Target, a DUF2849 domain-containing protein from Alphaproteobacteria: MPNTAITANRLLDGFVIYLTAEGGWSEHLADAAVATTKERETELLAIAERVAKAGTVIGPYTFKVDAADGRAVPLGQRETLRTLGPSVRTDLGYQAATL

Starting antibody Fv: VH: QVQLPESGPRLVKPSETLSLTCSVSGESITAGIKLWTWIRQHPGKGLEWIGNIYYKGYIFYSPSLKTRLTISIDTSKNQFYLRLNSATAADTAVYYCARAGEILSPNGEPVLLMDVWGQGTTVTVSS VL: DIVMTQSPLSLPVTPGEPASISCRSSQSLLDIFVGNYLDWYLQKPGQSPQLLIYLVSNRASGVPDRFSGSGSGTYFTLKISRVEAEDVGVYYCMQSIQFPYTFGQGTKVEIK

In silico complex, binder last:
């Protein structure tokens, strides 16, 4: 089973965010909780969906990561682009600066 | 009219490092979101993706080559590079650079397309 | 890694006739936000590959409308409604849903 993490968008500003192990959210993929089992993935998604019902985050879902270097890296093209911030100007994308 | 000429030695001895340069002309290597890509094609065979680099630090490598492979970028020279250590005859191929540039899908979602390719350079690994 | 399998590997054609190439992937290429990450490339003799069709069915700039693509999930088809002499070369499907990107083995189209 591939490792997974959880992402959503923050309602206030639309920023791409990632669920942390502490149950909070971070704009940096490096802080994301990584699930290595289906049970952990289900647990994390349930946390994210409860927060989404409260209306502070939008559209939580799981995505595949590679974590072999001790740091999560998206496997998919779409999720890679999401880590890079707004597509029009990468120098203004908040997440491009953490690379 | 973006162009991506590849350059480097055409003959590499076994156990030495295969080193190639892709020179980007017609746009800045830092313009927008682009994954600057290496692809190779063995004699009489199909295409194999090697890896790519985004100038702000994302680097992705083919798992089969990862232990020998380094891709790097020099924004001041508008170039990106391929280094493949411990070359063997199995690394003999035509090497292409390509630009994976961002466009919007019909749904309005960003996607990357390899819409610009270099002409390719043949590297032979032989005694 | 996602394995891409093309059929046929060799396709002799008569000019003016239709041609069809299939591509199967070992995993679904469908993303619920974007659609299917399946692209087609043509490598004409002695040339670099060129993008032909992206996201299954969208023709790249300058590609004639005799080229069309279809499919979803794990099975995709490229069709040429009326083959012309300039269409010879090797056709590759490629998935770009996840790294590493992977190509099919290629289908060599040639005039018989």
């Amino acid at each position: 089973m591939p490792n997974t993490a959880i992402t959503a968008n923050r309602l206030l500003d639309g920023f791409v965010i990632y669920l942390t192990a502490e149950g909070g959210w971070s704009e940096h993929l490096a802080d994301a909780a990584v699930a290595t089992t289906k049970e952990r993935e289900t647990e994390l998604l349930a946390i994210a969906e409860r927060v989404a019902k409260a209306g502070t985050v939008i559209g939580p879902y799981t995505f595949k990561v590679d974590a072999a270097d001790g740091r999560a890296v998206p496997l998919g093209q779409r999720e890679t682009l999401r880590t890079l911030g707004p597509s029009v100007r990468t120098d203004l994308g908040y997440q491009a600066a953490t690379l | 009219q973006v162009q991506l000429p590849e350059s480097g030695p055409r003959l590499v001895k076994p156990s030495e490092t295969l080193s190639l340069t892709c020179s980007v002309s017609g746009e800045s290597i830092t313009a927008g979101i682009k994954l600057w890509t290496w692809i190779r094609q063995h004699p009489g065979k199909g295409l194999e993706w090697i890896g790519n680099i985004y100038y702000k630090g994302y680097i992705f490598y083919s798992p089969s080559l990862k232990t020998r492979l380094t891709i790097s970028i020099d924004t001041s020279k508008n170039q990106f590079y391929l280094r493949l250590n411990s070359a063997t005859a199995a690394d003999t191929a035509v090497y292409y650079c390509a630009r994976a540039g961002e466009i919007l899908s019909p749904n309005g979602e960003p996607v990357l397309l390899m819409d610009v390719w270099g002409q390719g350079t043949t590297v032979t690994v032989s005694s | 890694d996602i394995v891409m399998t093309q059929s046929p590997l060799s396709l002799p054609v008569t000019p003016g006739e239709p041609a069809s190439i299939s591509c199967r992937s070992s995993q679904s290429l469908l993303d619920i936000f974007v659609g299917n990450y399946l692209d087609w490339y043509l490598q004409k003799p002695g040339q670099s590959p060129q993008l032909l069709i992206y996201l299954v069915s969208n023709r790249a700039s300058g590609v004639p409308d005799r080229f069309s693509g279809s499919g979803s999930g794990t099975y995709f088809t490229l069709k040429i409604s009326r083959v012309e002499a300039e269409d010879v070369g090797v056709y590759y499907c490629m998935q770009s849903i996840q790294f590493p990107y992977t190509f099919g083995q290629g289908t060599k189209v040639e005039i018989k």

The site centres on a target helix bearing Gln77, Arg78, Thr80, Leu81, Thr83 and Leu84, with the Val73 to Gly76 loop and the strand residue Tyr61 nearby. Numbering is sequential along each chain. All structures and outcomes here are computed rather than measured, and real binding may differ. Each round mutates the parent, the best design so far.

Problem: Is heavy-chain p.Ile33Val likely to strengthen binding?

Solution: No, it is predicted to be neutral. This CDR-H1 residue rests against target Leu84, and valine, one carbon smaller, keeps that hydrophobic contact.

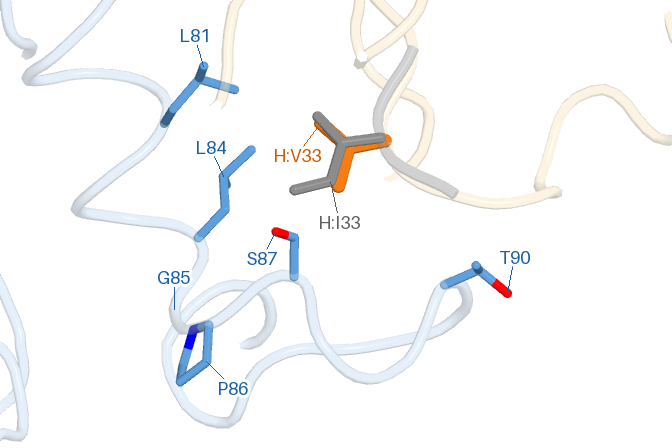
Heavy-chain p.Ile33Val near target Leu84, with the old side chain gray, the new one orange and target residues blue. These views use one predicted model apiece and draw its polar contacts as dashes; some don't hold up in repeat predictions, and the text doesn't count them.

Problem: Which binds more tightly, the heavy-chain p.Lys56Leu variant or the parent?

Solution: Neither; they look equivalent in the model. Lysine and leucine both lie against target Ala96, suggesting that this CDR-H2 contact needs no charge.

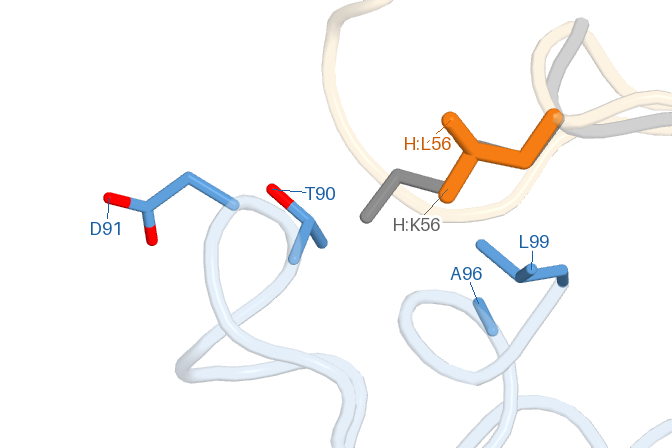
Heavy-chain p.Lys56Leu near target Ala96 and Leu99.

Problem: What would you expect light-chain p.Tyr37Leu to do to binding?

Solution: It is predicted to weaken it. The CDR-L1 tyrosine packs against target Gln77, which leucine hardly reaches. Heavy-chain Tyr58 also loses its hydrogen bond to target Thr83. A broad ring probably supports the glutamine better than a short, branched side chain.

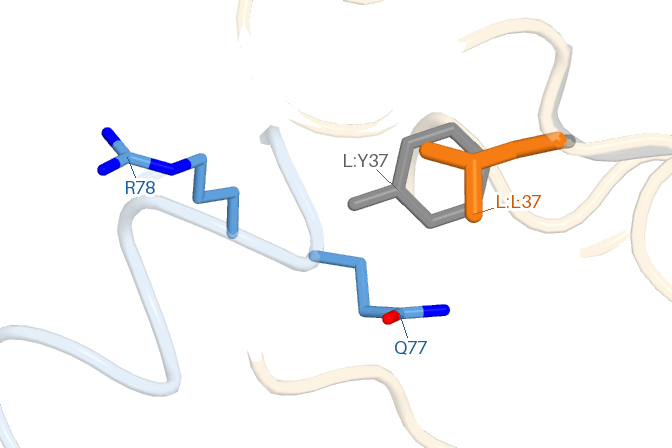
Light-chain p.Tyr37Leu beside target Gln77 and Arg78.

Problem: Is the light-chain p.Tyr101Phe variant a stronger binder?

Solution: Yes, stronger by prediction, and it becomes the parent. Removing the hydroxyl costs this CDR-L3 residue its hydrogen bond to target Gln77 and leaves only a glancing contact, while light-chain Phe99 gains packing against target Thr80. The loop may settle better without that bond, though the contacts do not fully explain the gain.

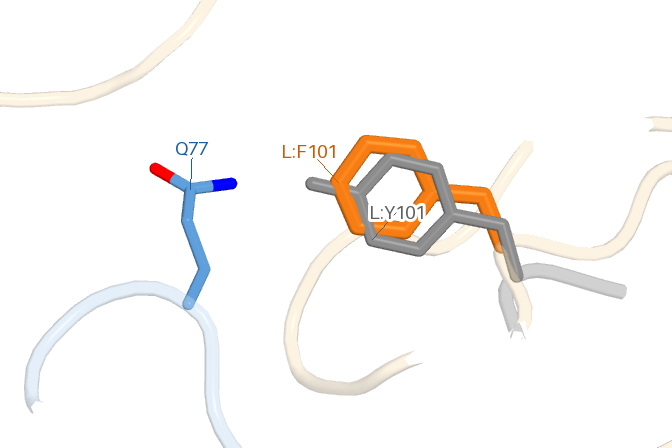
Light-chain p.Tyr101Phe beside target Gln77.

Problem: Does light-chain p.Phe99Ala push affinity up or down?

Solution: Down, the model suggests. Alanine keeps this CDR-L3 position's backbone hydrogen bond to target Leu75 but loses the packing against Thr80. The pose shifts, and heavy-chain Phe60 also leaves that threonine. A new salt bridge from heavy-chain Lys66 to target Asp69 apparently cannot make up for the missing ring.

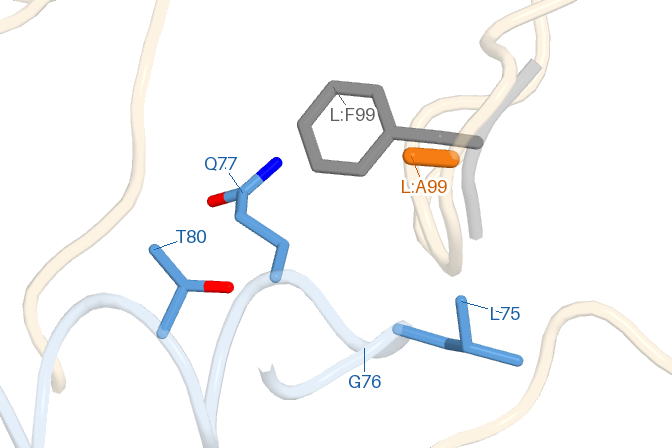
Light-chain p.Phe99Ala near target Leu75 and Thr80.

Problem: What is the verdict on light-chain p.Phe33Pro?

Solution: Neutral, with predicted binding about unchanged. The CDR-L1 phenylalanine touches target Tyr61 and Arg78, whereas proline touches only Arg78. The pose shifts, breaking the salt bridge from heavy-chain Glu109 to that arginine and parting light-chain Phe99 from target Thr80. The contacts do not explain why these losses cost so little.

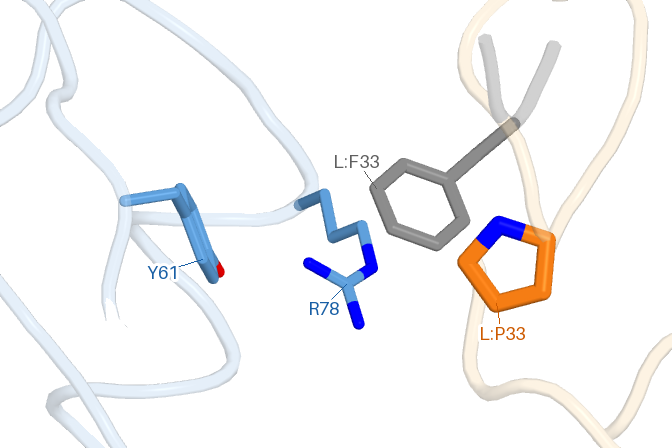
Light-chain p.Phe33Pro beside target Tyr61 and Arg78.

Problem: Is heavy-chain p.Glu109Asp likely to tighten binding?

Solution: No, the prediction is about level. The shorter CDR-H3 aspartate only grazes target Arg78, giving up glutamate's salt bridge. In the shifted pose, heavy-chain Pro110 packs against target Leu81. Either that compensates or the bridge is worth little, as is common where water competes for charges.

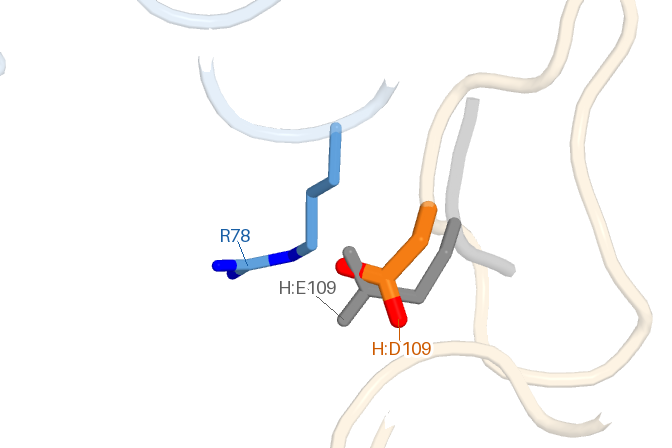
Heavy-chain p.Glu109Asp near target Arg78, with the old binder laid onto the new pose.

Problem: Compare the heavy-chain p.Leu112Arg variant with the parent: which holds the target more tightly?

Solution: The parent is expected to. The CDR-H3 leucine packs against target Gln77 and Leu81 and hydrogen-bonds to Gln77 through its backbone. Arginine keeps the bond and the Leu81 contact but loses the Gln77 packing, while heavy-chain Phe60 comes away from target Val73 and Thr80. A long, charged side chain probably fits this partly hydrophobic spot poorly.

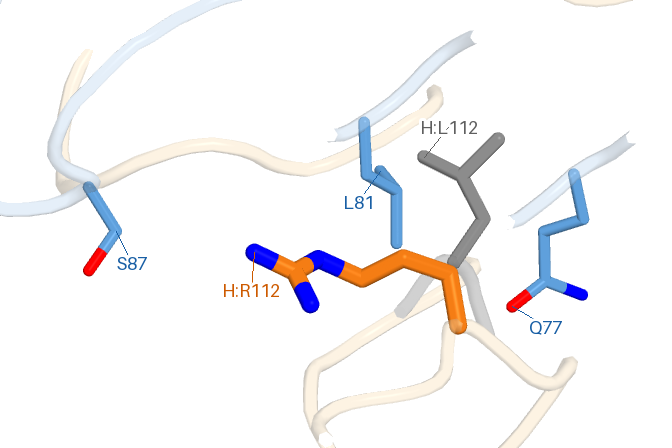
Heavy-chain p.Leu112Arg near target Gln77 and Leu81.

Problem: What effect, if any, should light-chain p.Phe99Trp have on binding?

Solution: It is predicted to strengthen it, and this variant becomes the parent. Tryptophan retains the backbone bond to target Leu75, now also packs against that leucine, and hydrogen-bonds to target Thr80. Light-chain Gln98 gains contact with Leu75 too. The indole seems to suit both neighbours, offering more hydrophobic surface and an NH donor that phenylalanine lacks.

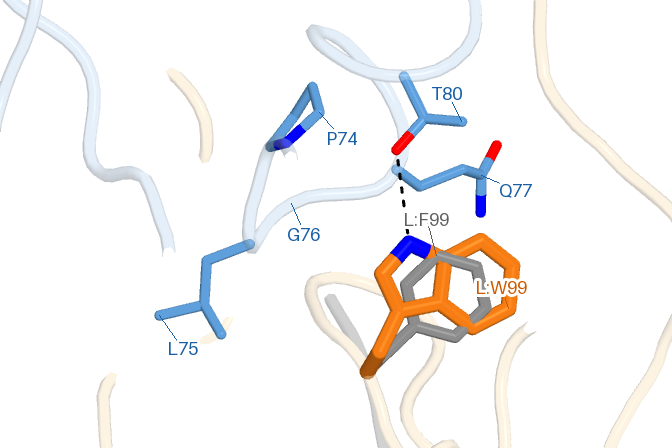
Light-chain p.Phe99Trp near target Leu75 and Thr80.

Problem: Does heavy-chain p.Leu112Pro make a stronger binder?

Solution: No, it is predicted to be far weaker. The model cannot place this variant on the target with confidence, so its contacts are unknown. Proline has no backbone NH and restricts loop shape, which could disrupt both the hydrogen bond to target Gln77 and leucine's packing against Gln77 and Leu81.

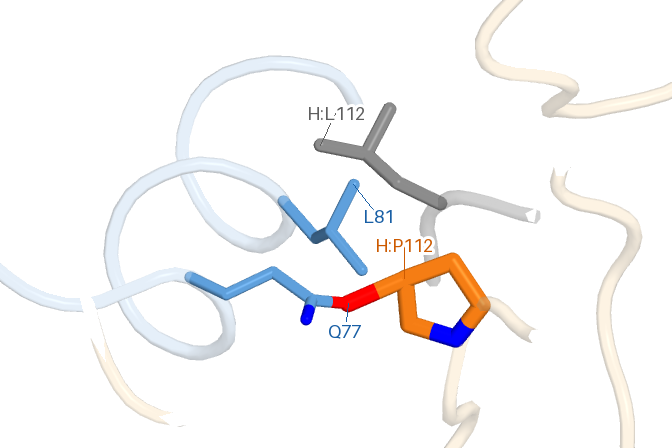
Heavy-chain p.Leu112Pro with target Gln77 and Leu81.

Problem: Which way does light-chain p.Trp99Thr move affinity?

Solution: Sharply down, by prediction. The backbone bond to target Leu75 survives, but the packing against Leu75 and the hydrogen bond to target Thr80 both vanish. Like alanine, threonine appears too small, and its hydroxyl does not replace the indole NH.

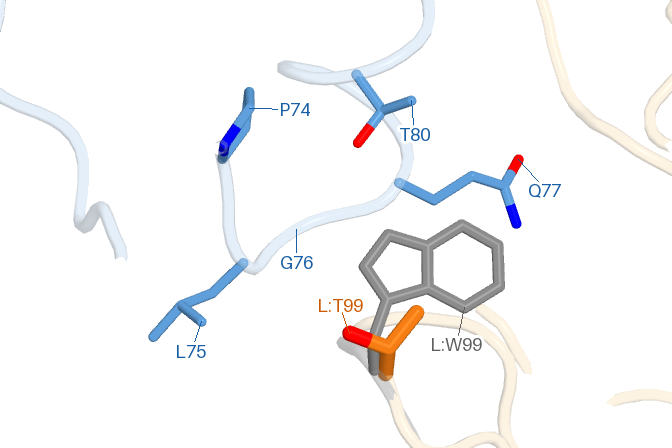
Light-chain p.Trp99Thr near target Leu75 and Thr80.

Problem: What is the verdict on heavy-chain p.Tyr58Gly?

Solution: Neutral; modelled binding is about the same. The CDR-H2 tyrosine lies against target Pro74, Thr80, Thr83 and Leu84 and hydrogen-bonds to Thr83, whereas glycine makes no lasting contact. The contacts leave this tolerance unexplained, a reminder that a well-connected residue need not be essential.

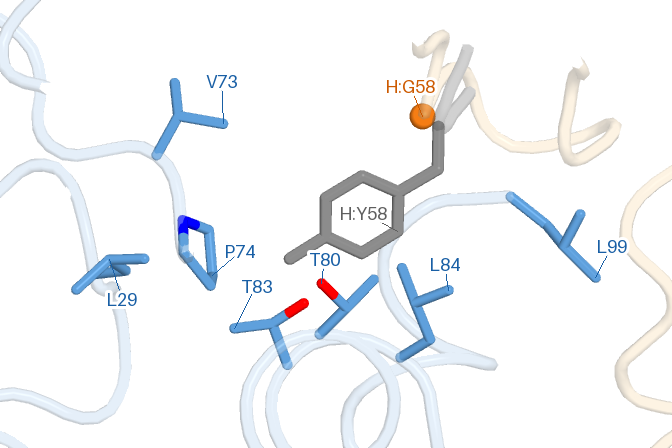
Heavy-chain p.Tyr58Gly near target Pro74, Thr80, Thr83 and Leu84.

Problem: Is heavy-chain p.Val111Glu likely to improve binding?

Solution: No, the model finds it neutral. Valine and glutamate both merely brush target Gln77 and Leu81. Unlike its CDR-H3 neighbour at 112, this side chain probably has room to keep a charge in water.

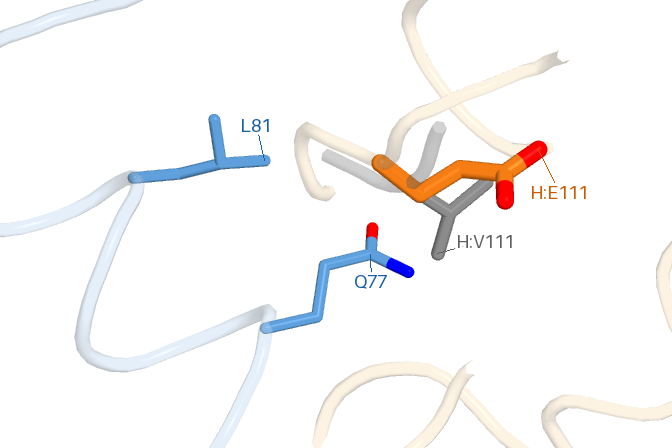
Heavy-chain p.Val111Glu near target Gln77 and Leu81.

Problem: Between the heavy-chain p.Leu35Phe variant and the parent, which binds more tightly?

Solution: The variant is predicted to, and it becomes the parent. The CDR-H1 leucine has no consistent contact with the target, but phenylalanine reaches Thr80 and Leu84. The longer, flat side chain probably fills space against the helix, outweighing the packing that heavy-chain Tyr58 loses with target Thr83.

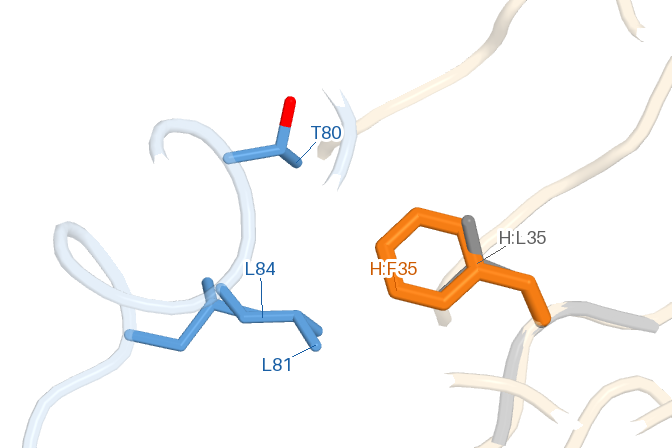
Heavy-chain p.Leu35Phe near target Thr80, Leu81 and Leu84.

Problem: What would you expect light-chain p.Phe33Gln to do to binding strength?

Solution: Probably nothing, according to the model, so the parent stays. Glutamine keeps the contact with target Arg78 and drops the one with Tyr61, while light-chain Asp31 gains a salt bridge to Arg78. Together with the proline result, this suggests that an aromatic ring is optional here.

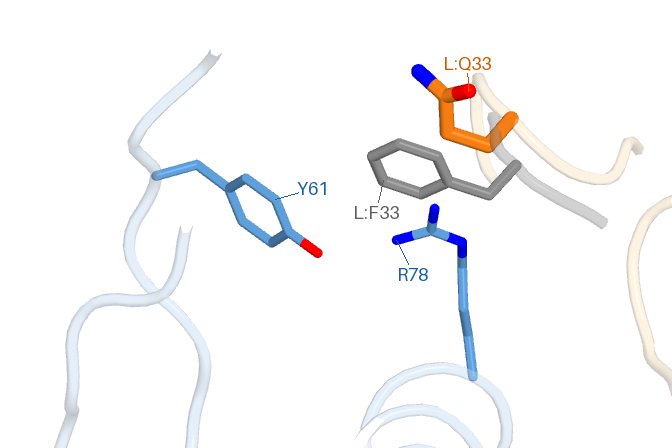
Light-chain p.Phe33Gln beside target Tyr61 and Arg78.

The best design combines light-chain p.Phe99Trp/p.Tyr101Phe with heavy-chain p.Leu35Phe. Its interface is modelled with confidence, and it is predicted to bind far better than the starting antibody.

Final sequence: VH: QVQLPESGPRLVKPSETLSLTCSVSGESITAGIKFWTWIRQHPGKGLEWIGNIYYKGYIFYSPSLKTRLTISIDTSKNQFYLRLNSATAADTAVYYCARAGEILSPNGEPVLLMDVWGQGTTVTVSS VL: DIVMTQSPLSLPVTPGEPASISCRSSQSLLDIFVGNYLDWYLQKPGQSPQLLIYLVSNRASGVPDRFSGSGSGTYFTLKISRVEAEDVGVYYCMQSIQWPFTFGQGTKVEIK

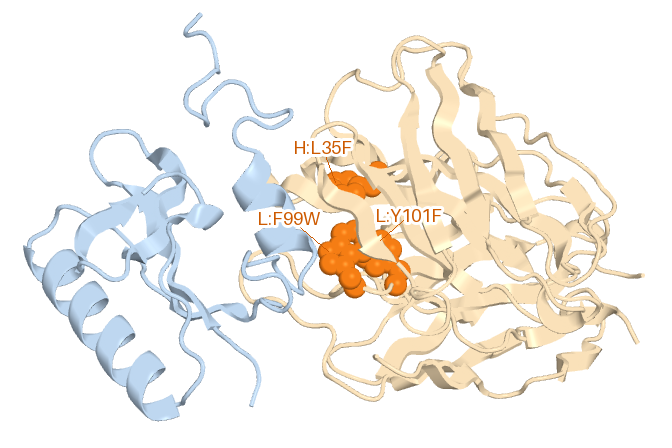
The final complex, with the target pale blue, the binder pale orange and the side chains that differ from the start as orange spheres.

The predictions favor a binder that encloses target Gln77 and covers the neighbouring Leu75, Thr80 and Leu84 with large rings. Around Gln77, that means an aromatic at light-chain 37 and leucine at heavy-chain 112, with hydrogen bonds from the latter's backbone and from light-chain Ser96 and Ile97, though those two are untested by mutation. At light-chain 101, phenylalanine is preferred to tyrosine. Tryptophan at light-chain 99 supplies both bulk against Leu75 and a donor for Thr80, and phenylalanine at heavy-chain 35 spans Thr80 and Leu84.

The model is tolerant of the individual changes tried at heavy-chain 33, 56, 58, 109 and 111 and at light-chain 33, so neither the Arg78 salt bridge nor the Tyr61 contact appears essential. It disfavors small side chains at light-chain 99, leucine at light-chain 37, and arginine or especially proline at heavy-chain 112.